# Single-residue changes in an antibody Fv directed at a Pseudomonas japonica DUF4926 protein

Target, the DUF4926 domain-containing protein of Pseudomonas japonica: MFKEYDVVVAVNSLSDQVFPGCTGVVLLCLDSDHYEVEFVDGDGESLEVLTVSEAALELKEDSGQS

Starting Fv: VH: EVQLLESGPGLVKPSQTLSLTCTVSGGSVSSEFIRWSWIRQHPGKGLEWIGYINRSGSTYYNPSLKSRVAMSVDTSKNQFSLTLSSVTAADTAVYYCARSVGLASPFEIWGQGTLVTVSS VL: DIQMTQSPSSLSASVGDRVTIACRASQSVSHLLNWYQQKPGKAPKLLIYAASRLESGVPSRFSGSGSGTDFTLTISSVRPEDFATYFCQQSSSRTRTFGQGTKVDIK

Co-folded model of the target and the binder:
Amino acid sequence: MFKEYDVVVAVNSLSDQVFPGCTGVVLLCLDSDHYEVEFVDGDGESLEVLTVSEAALELKEDSGQS
Amino acid sequence: EVQLLESGPGLVKPSQTLSLTCTVSGGSVSSEFIRWSWIRQHPGKGLEWIGYINRSGSTYYNPSLKSRVAMSVDTSKNQFSLTLSSVTAADTAVYYCARSVGLASPFEIWGQGTLVTVSS
Amino acid sequence: DIQMTQSPSSLSASVGDRVTIACRASQSVSHLLNWYQQKPGKAPKLLIYAASRLESGVPSRFSGSGSGTDFTLTISSVRPEDFATYFCQQSSSRTRTFGQGTKVDIK
Repeated sequence: MFKEYDVVVAVNSLSDQVFPGCTGVVLLCLDSDHYEVEFVDGDGESLEVLTVSEAALELKEDSGQS
Repeated sequence: EVQLLESGPGLVKPSQTLSLTCTVSGGSVSSEFIRWSWIRQHPGKGLEWIGYINRSGSTYYNPSLKSRVAMSVDTSKNQFSLTLSSVTAADTAVYYCARSVGLASPFEIWGQGTLVTVSS
Repeated sequence: DIQMTQSPSSLSASVGDRVTIACRASQSVSHLLNWYQQKPGKAPKLLIYAASRLESGVPSRFSGSGSGTDFTLTISSVRPEDFATYFCQQSSSRTRTFGQGTKVDIK
């Protein structure tokens, strides 16, 4: 389960701009294991905001304060 | 917790350049996905977003101000800065720095604001 | 630019009243609409994000609704501490824009 502001990586091609390995941040946790994620390019600029399933994502960095 | 504090001169003469700095504490100006924004509020009026900068120095400015605005980030001081050139009395406002995660998210953290008056 | 228009510009309410503030966007902003509260002399404070999601620590008497172009902030039973100005703000475009504000005064 991902949390808001978790850093994630796409594990599938999700669009014409978002491919496996593309990094994103979880903006909203939706019902039933779906998330709104903002994916960015190498300069940190937005590529797309997509609704994606948990299965299409892998956790890169937990949002929790340590 | 992350905190933001604006600093700079409170009085600027017309035609001069307004310069402000936002100091970040409890977090890093180099944090991934963070947009560091400047927002101003004219006396008795609403809020106007000026622009953002991210950790790589990539910027996007409000088109209405773009020709006069520059922003920079200084990782060694954990700060980001705003300059606004050729100021007039219309630039008198309270200036806030603010943080958002990504473009599609709110401004979750704001500085306390600093009043800048443009007057002869 | 996406223009955000709030109504009313100001209102007066008694403690316990239901208060409703409207925000209209000049084009669709989907669900990417936020609400802020600002008290005199202080920075705005986030209340609602993504049209209807309550920010942590915000009392449950605040709620948001709407999508597309028409949005509403509701205070179900106004308290003295809710005397403030409220702003809507869209995050749909890179050029972030705010409504002009709605001042809520206590009668």

The site combined nonpolar strand residues of the target (Y5, V7, V25, L27, L28, V40, V49) with acidic residues in its strands (E36, E38, E61) and loops (E4, D43, E45). Numbering is sequential along each chain and follows no antibody scheme. All structures and binding effects described here were computed, and none was measured. Each candidate was made from the running best, initially the starting Fv, and compared with it.

(1) Heavy-chain S105A removed the hydroxyl from a CDR-H3 serine that only grazed target L27. The change was predicted to be damaging. No reliable pose emerged, and the serine's marginal contact did not explain the result.

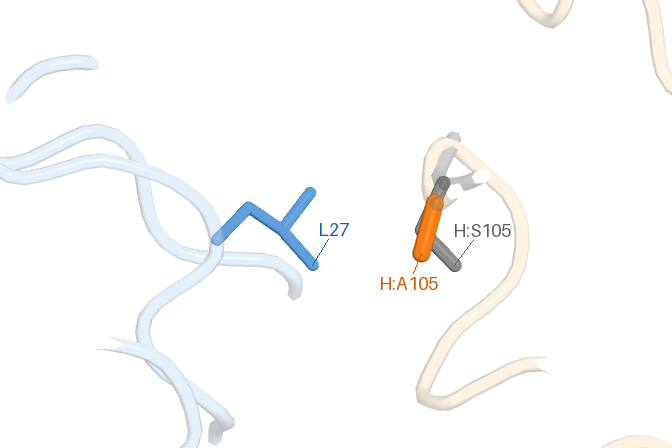
Heavy-chain S105A is shown with target L27, with the old side chain in gray, the new one in orange and the target in blue. The close-ups each come from a single predicted structure, whose polar contacts are dashed; only those that persist from model to model count as bonds in the text.

(2) Heavy-chain N54R replaced a CDR-H2 asparagine that hydrogen-bonded to target E45 and the backbone of target D43. The candidate was expected to be a far weaker binder. It could not be placed with confidence. Although a positive charge suits an acidic loop in principle, the long arginine may have been hard to accommodate in this version of the interface.

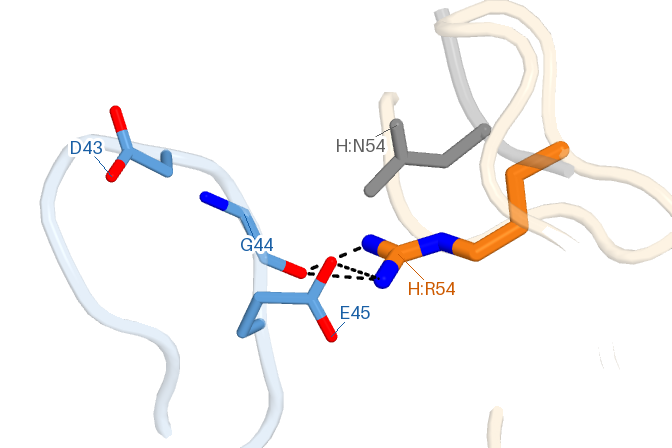
Heavy-chain N54R is shown with target D43, G44 and E45.

(3) Heavy-chain L103V shortened a CDR-H3 residue that lay against target S46 and hydrogen-bonded through its backbone to target E38. The change was expected to enhance affinity and was carried forward. Valine kept both interactions, while heavy-chain A104 gained contact with target V49 and light-chain R94 bonded to the backbone of target S46. The compact, beta-branched side chain may have let the loop settle more closely.

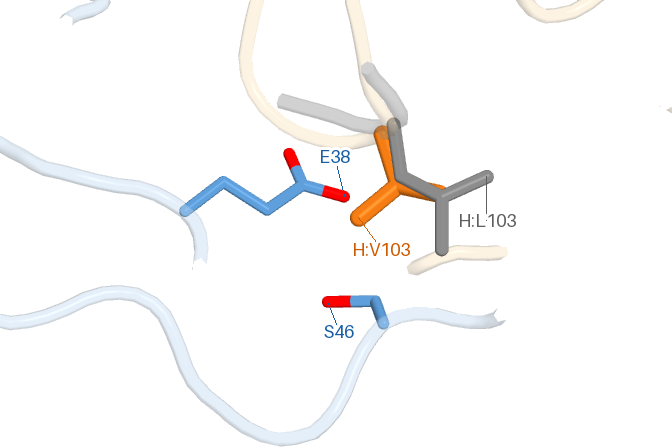
Heavy-chain L103V is shown with target E38 and S46.

(4) Heavy-chain S105A was tried again with L103V present, where the serine had no persistent target contact. It was expected to reduce affinity and was not kept. Alanine brushed target L27, but heavy-chain V103, A104 and E108 lost their packing against target S46, V49 and Y5, respectively. The serine may therefore have helped to hold the shape of CDR-H3.

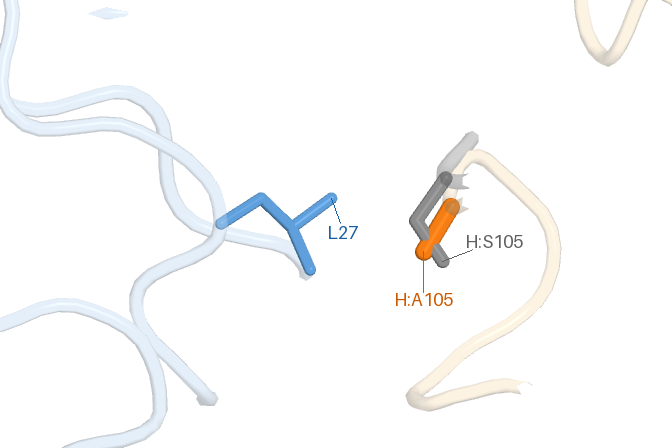
Heavy-chain S105A is shown beside target L27.

(5) Heavy-chain E32S removed a negative charge from a CDR-H1 position that lacked any consistent partner on the target. The change was predicted to be damaging, so glutamate stayed. Serine found no partner either, and heavy-chain A104 lost contact with target V49. Removing an acid near an acidic surface might have seemed helpful, and the local contacts did not account for the outcome.

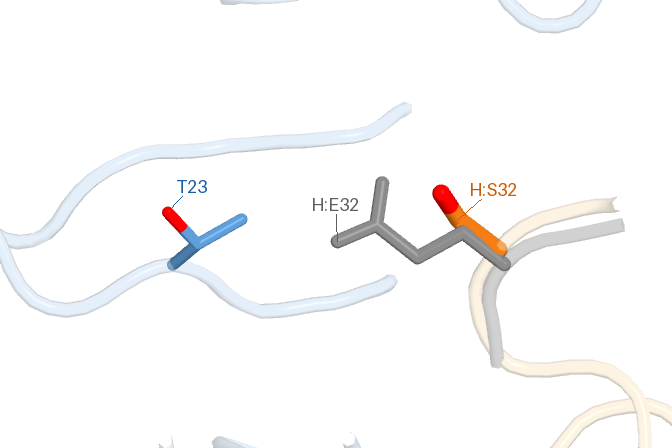
Heavy-chain E32S is shown with target T23.

(6) Heavy-chain E108Y replaced a CDR-H3 glutamate that both hydrogen-bonded to and rested against target Y5. The change was expected to reduce affinity sharply and was dropped. In a shifted pose, the tyrosine contacted target Y5 and Q65 and bonded to the backbone of target S63. Heavy-chain E32 gained a salt bridge to target K60, heavy-chain R35 switched its bridge from target E38 to E45, and heavy-chain F33 left target G24 and V25. The new interactions apparently failed to compensate for the disturbed arrangement.

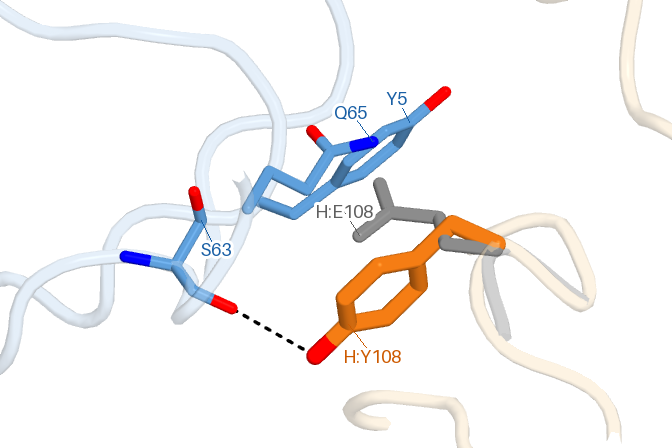
Heavy-chain E108Y is shown with target Y5, S63 and Q65, with the old binder superimposed on the new pose.

(7) Heavy-chain F33I exchanged a CDR-H1 ring that covered target V7, T23, G24, V25 and V40. A much weaker binder was expected, and phenylalanine was retained. The candidate had no dependable pose. Isoleucine is also hydrophobic, but probably could not span this patch as a broad, flat ring did.

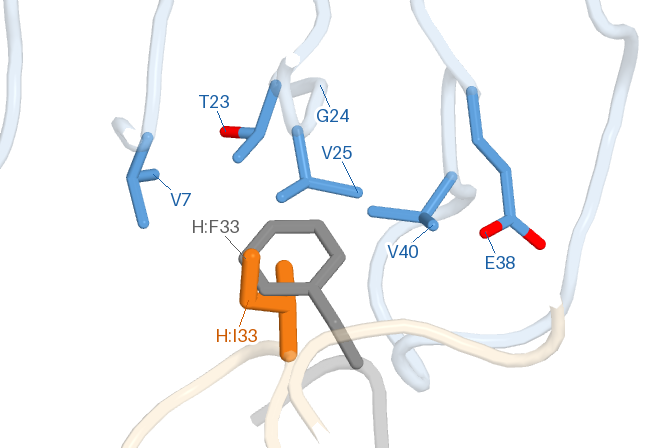
Heavy-chain F33I is shown with target V7, T23, G24, V25, E38 and V40.

(8) Heavy-chain G102S added a small polar side chain in CDR-H3, where glycine made only glancing contact with target E38. The change was predicted to be damaging and was set aside. Serine pressed against E38, but heavy-chain V103 lost its backbone bond to that residue and its contact with target S46, and heavy-chain A104 left target V49. Serine seemingly disturbed the loop while offering little in return.

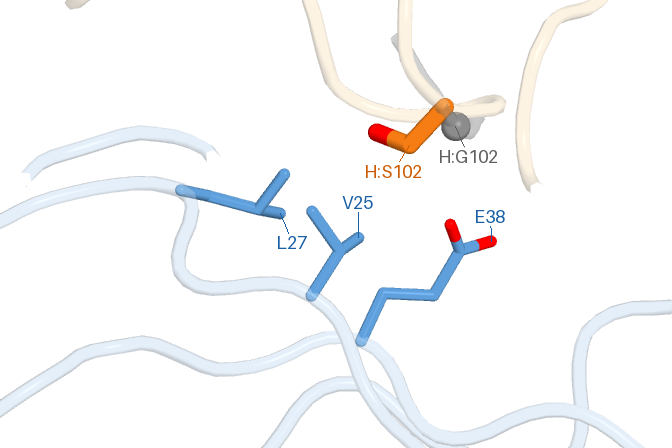
Heavy-chain G102S is shown with target V25, L27 and E38.

(9) Light-chain Y49N replaced a framework tyrosine that hydrogen-bonded to target E4 and leaned on target L28. The candidate was expected to be a weaker binder, leaving the running best unchanged. Asparagine scarcely reached either residue, and heavy-chain E108 lost its packing against target Y5. The amide was probably too short to substitute for the ring and its hydroxyl.

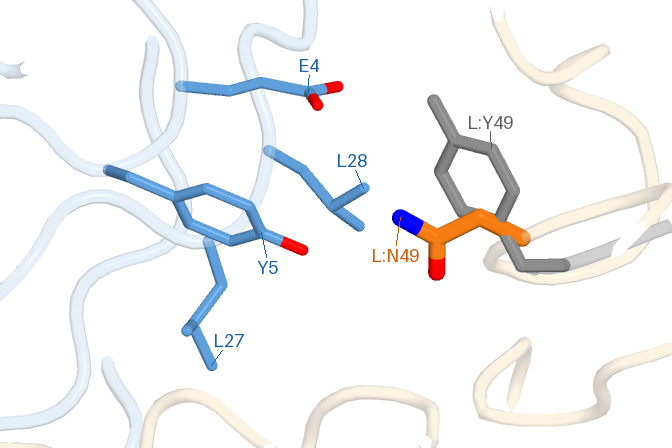
Light-chain Y49N is shown with target E4, Y5, L27 and L28.

(10) Heavy-chain G102L placed an aliphatic side chain at the glycine that skimmed target E38. The change was predicted to be advantageous and joined L103V in the running best. Leucine nestled against target V25, E38 and V40. Heavy-chain F33 gave up target G24 and V40, and heavy-chain R35 traded its salt bridge with target E38 for a hydrogen bond to target S46. Covering the nonpolar valines, which serine had not done, likely outweighed these losses.

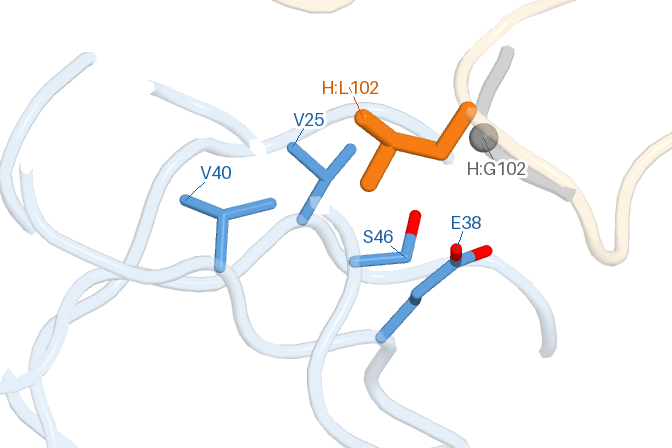
Heavy-chain G102L is shown with target V25, E38, V40 and S46.

(11) Heavy-chain L102F substituted an aromatic ring for the leucine lying on target V25, E38 and V40. The change was predicted to be severely damaging, and leucine remained. No trustworthy pose was obtained. The space that accepted leucine may have been too tight for a larger, more rigid group.

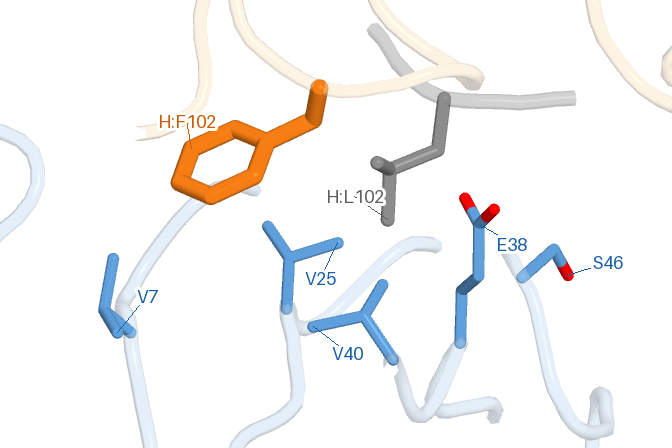
Heavy-chain L102F is shown with target V7, V25, E38, V40 and S46.

(12) Heavy-chain N54R was revisited with G102L/L103V in place, where the asparagine hydrogen-bonded to target E45. It was predicted to be tolerated, with no clear gain, and was not adopted. Arginine formed a salt bridge with target E45, lay along G44 and E45, and bonded to the target backbone at D43 and G44. Heavy-chain S58 lost its bond to E45, perhaps offsetting these gains. The contrast with candidate 2 suggested that the fit of arginine depended on CDR-H3.

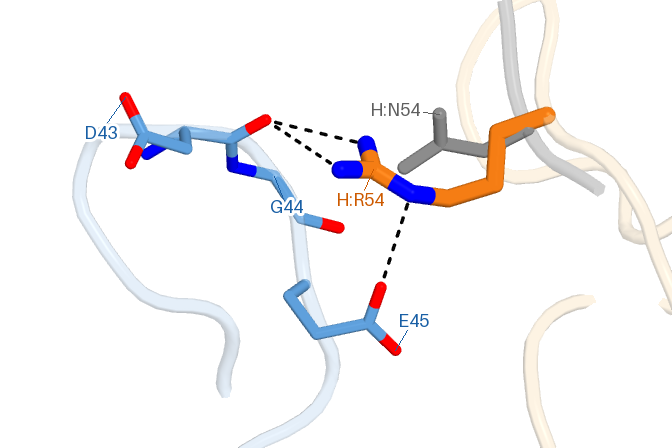
Heavy-chain N54R is shown beside target D43, G44 and E45.

(13) Light-chain L32W enlarged a CDR-L1 residue that only just reached target E36. The candidate was expected to be a stronger binder and became the running best. Tryptophan spread over target L27, E36 and V49. Its broad indole ring probably covered surface that leucine had left open, without costing contacts elsewhere.

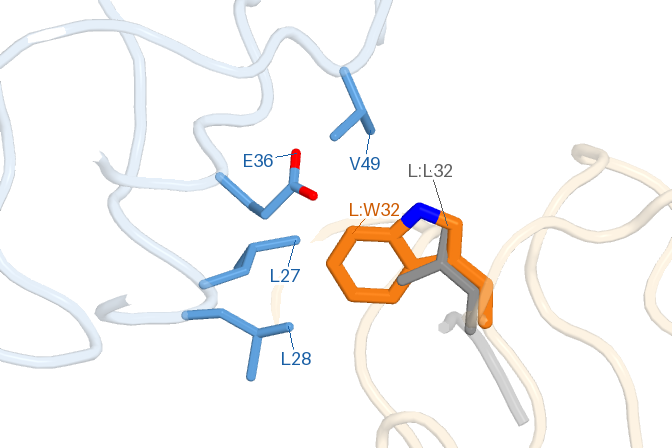
Light-chain L32W is shown with target L27, L28, E36 and V49.

(14) Heavy-chain S58T added a methyl group to a CDR-H2 serine that sat against target E45 and hydrogen-bonded to it. The change was predicted to be tolerated but essentially neutral, so serine was kept. Threonine preserved the contact without the hydrogen bond. That bond may have mattered little because E45 had other partners on the binder.

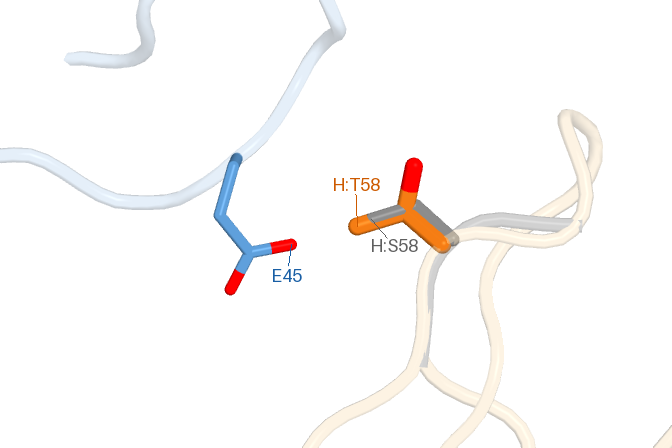
Heavy-chain S58T is shown with target E45.

(15) Heavy-chain E108W put an indole in place of the glutamate that contacted and hydrogen-bonded to target Y5. It was expected to reduce affinity and was not retained. Tryptophan made both kinds of interaction with Y5, so the contacts alone gave no explanation. Together with E108Y, the result hinted that glutamate's charge or smaller bulk mattered.

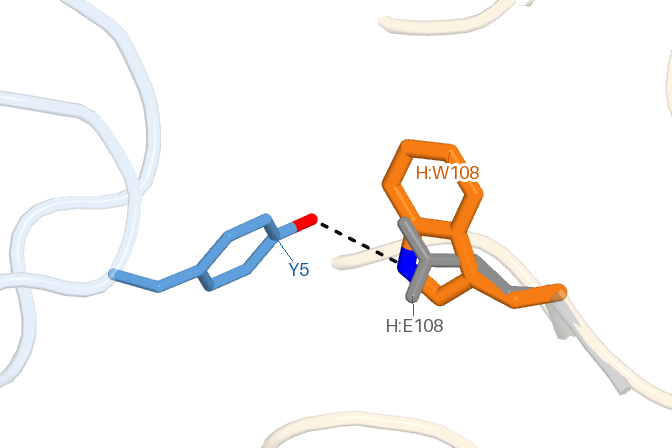
Heavy-chain E108W is shown with target Y5.

(16) Heavy-chain V101P replaced a CDR-H3 valine that rested on target Y5. The change was predicted to be damaging, and the running best stood. Proline still met Y5 and heavy-chain F33 regained target V40, but heavy-chain E108 lost its packing against Y5. Proline's restricted backbone and lack of an amide hydrogen may have altered the loop.

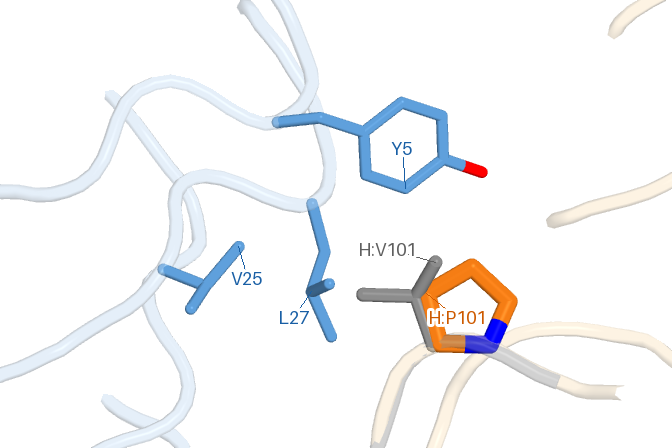
Heavy-chain V101P is shown with target Y5, V25 and L27.

The overall best was candidate 13, which carried heavy-chain G102L/L103V and light-chain L32W. Its interface was modelled with confidence, and it was expected to be a far stronger binder than the starting Fv.

Final Fv: VH: EVQLLESGPGLVKPSQTLSLTCTVSGGSVSSEFIRWSWIRQHPGKGLEWIGYINRSGSTYYNPSLKSRVAMSVDTSKNQFSLTLSSVTAADTAVYYCARSVLVASPFEIWGQGTLVTVSS VL: DIQMTQSPSSLSASVGDRVTIACRASQSVSHWLNWYQQKPGKAPKLLIYAASRLESGVPSRFSGSGSGTDFTLTISSVRPEDFATYFCQQSSSRTRTFGQGTKVDIK

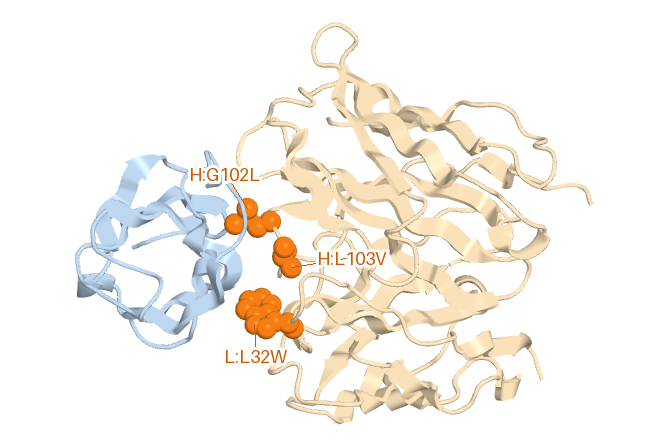
The final complex is shown with the target in pale blue, the binder in pale orange and the side chains that differ from the start as orange spheres.

Overall, the predictions favored well-fitted hydrophobic side chains over the target's strands: phenylalanine at heavy-chain 33 on target V7, T23 and V25, leucine at heavy-chain 102 on target V25, E38 and V40, and tryptophan at light-chain 32 on target L27, E36 and V49. They also favored a compact valine at heavy-chain 103, whose backbone, like that of heavy-chain A104, bonded to target E38 in the final model.

Around this core, the preferred residues were heavy-chain V101 and E108 at target Y5, and light-chain Y49 at target E4. Heavy-chain R35, Y52, N54 and S58 and light-chain R94 supplied hydrogen bonds to the target's D43–S46 loop, while light-chain H31 and R53 engaged target E36 and E4, respectively. Among these last residues, only N54 and S58 were varied, neither with a predicted gain.

The predictions argued against isoleucine at heavy-chain 33, asparagine at light-chain 49, serine or phenylalanine at heavy-chain 102, tyrosine or tryptophan at heavy-chain 108, and proline at heavy-chain 101. They also favored keeping heavy-chain E32 and S105, even though these made little direct contact with the target.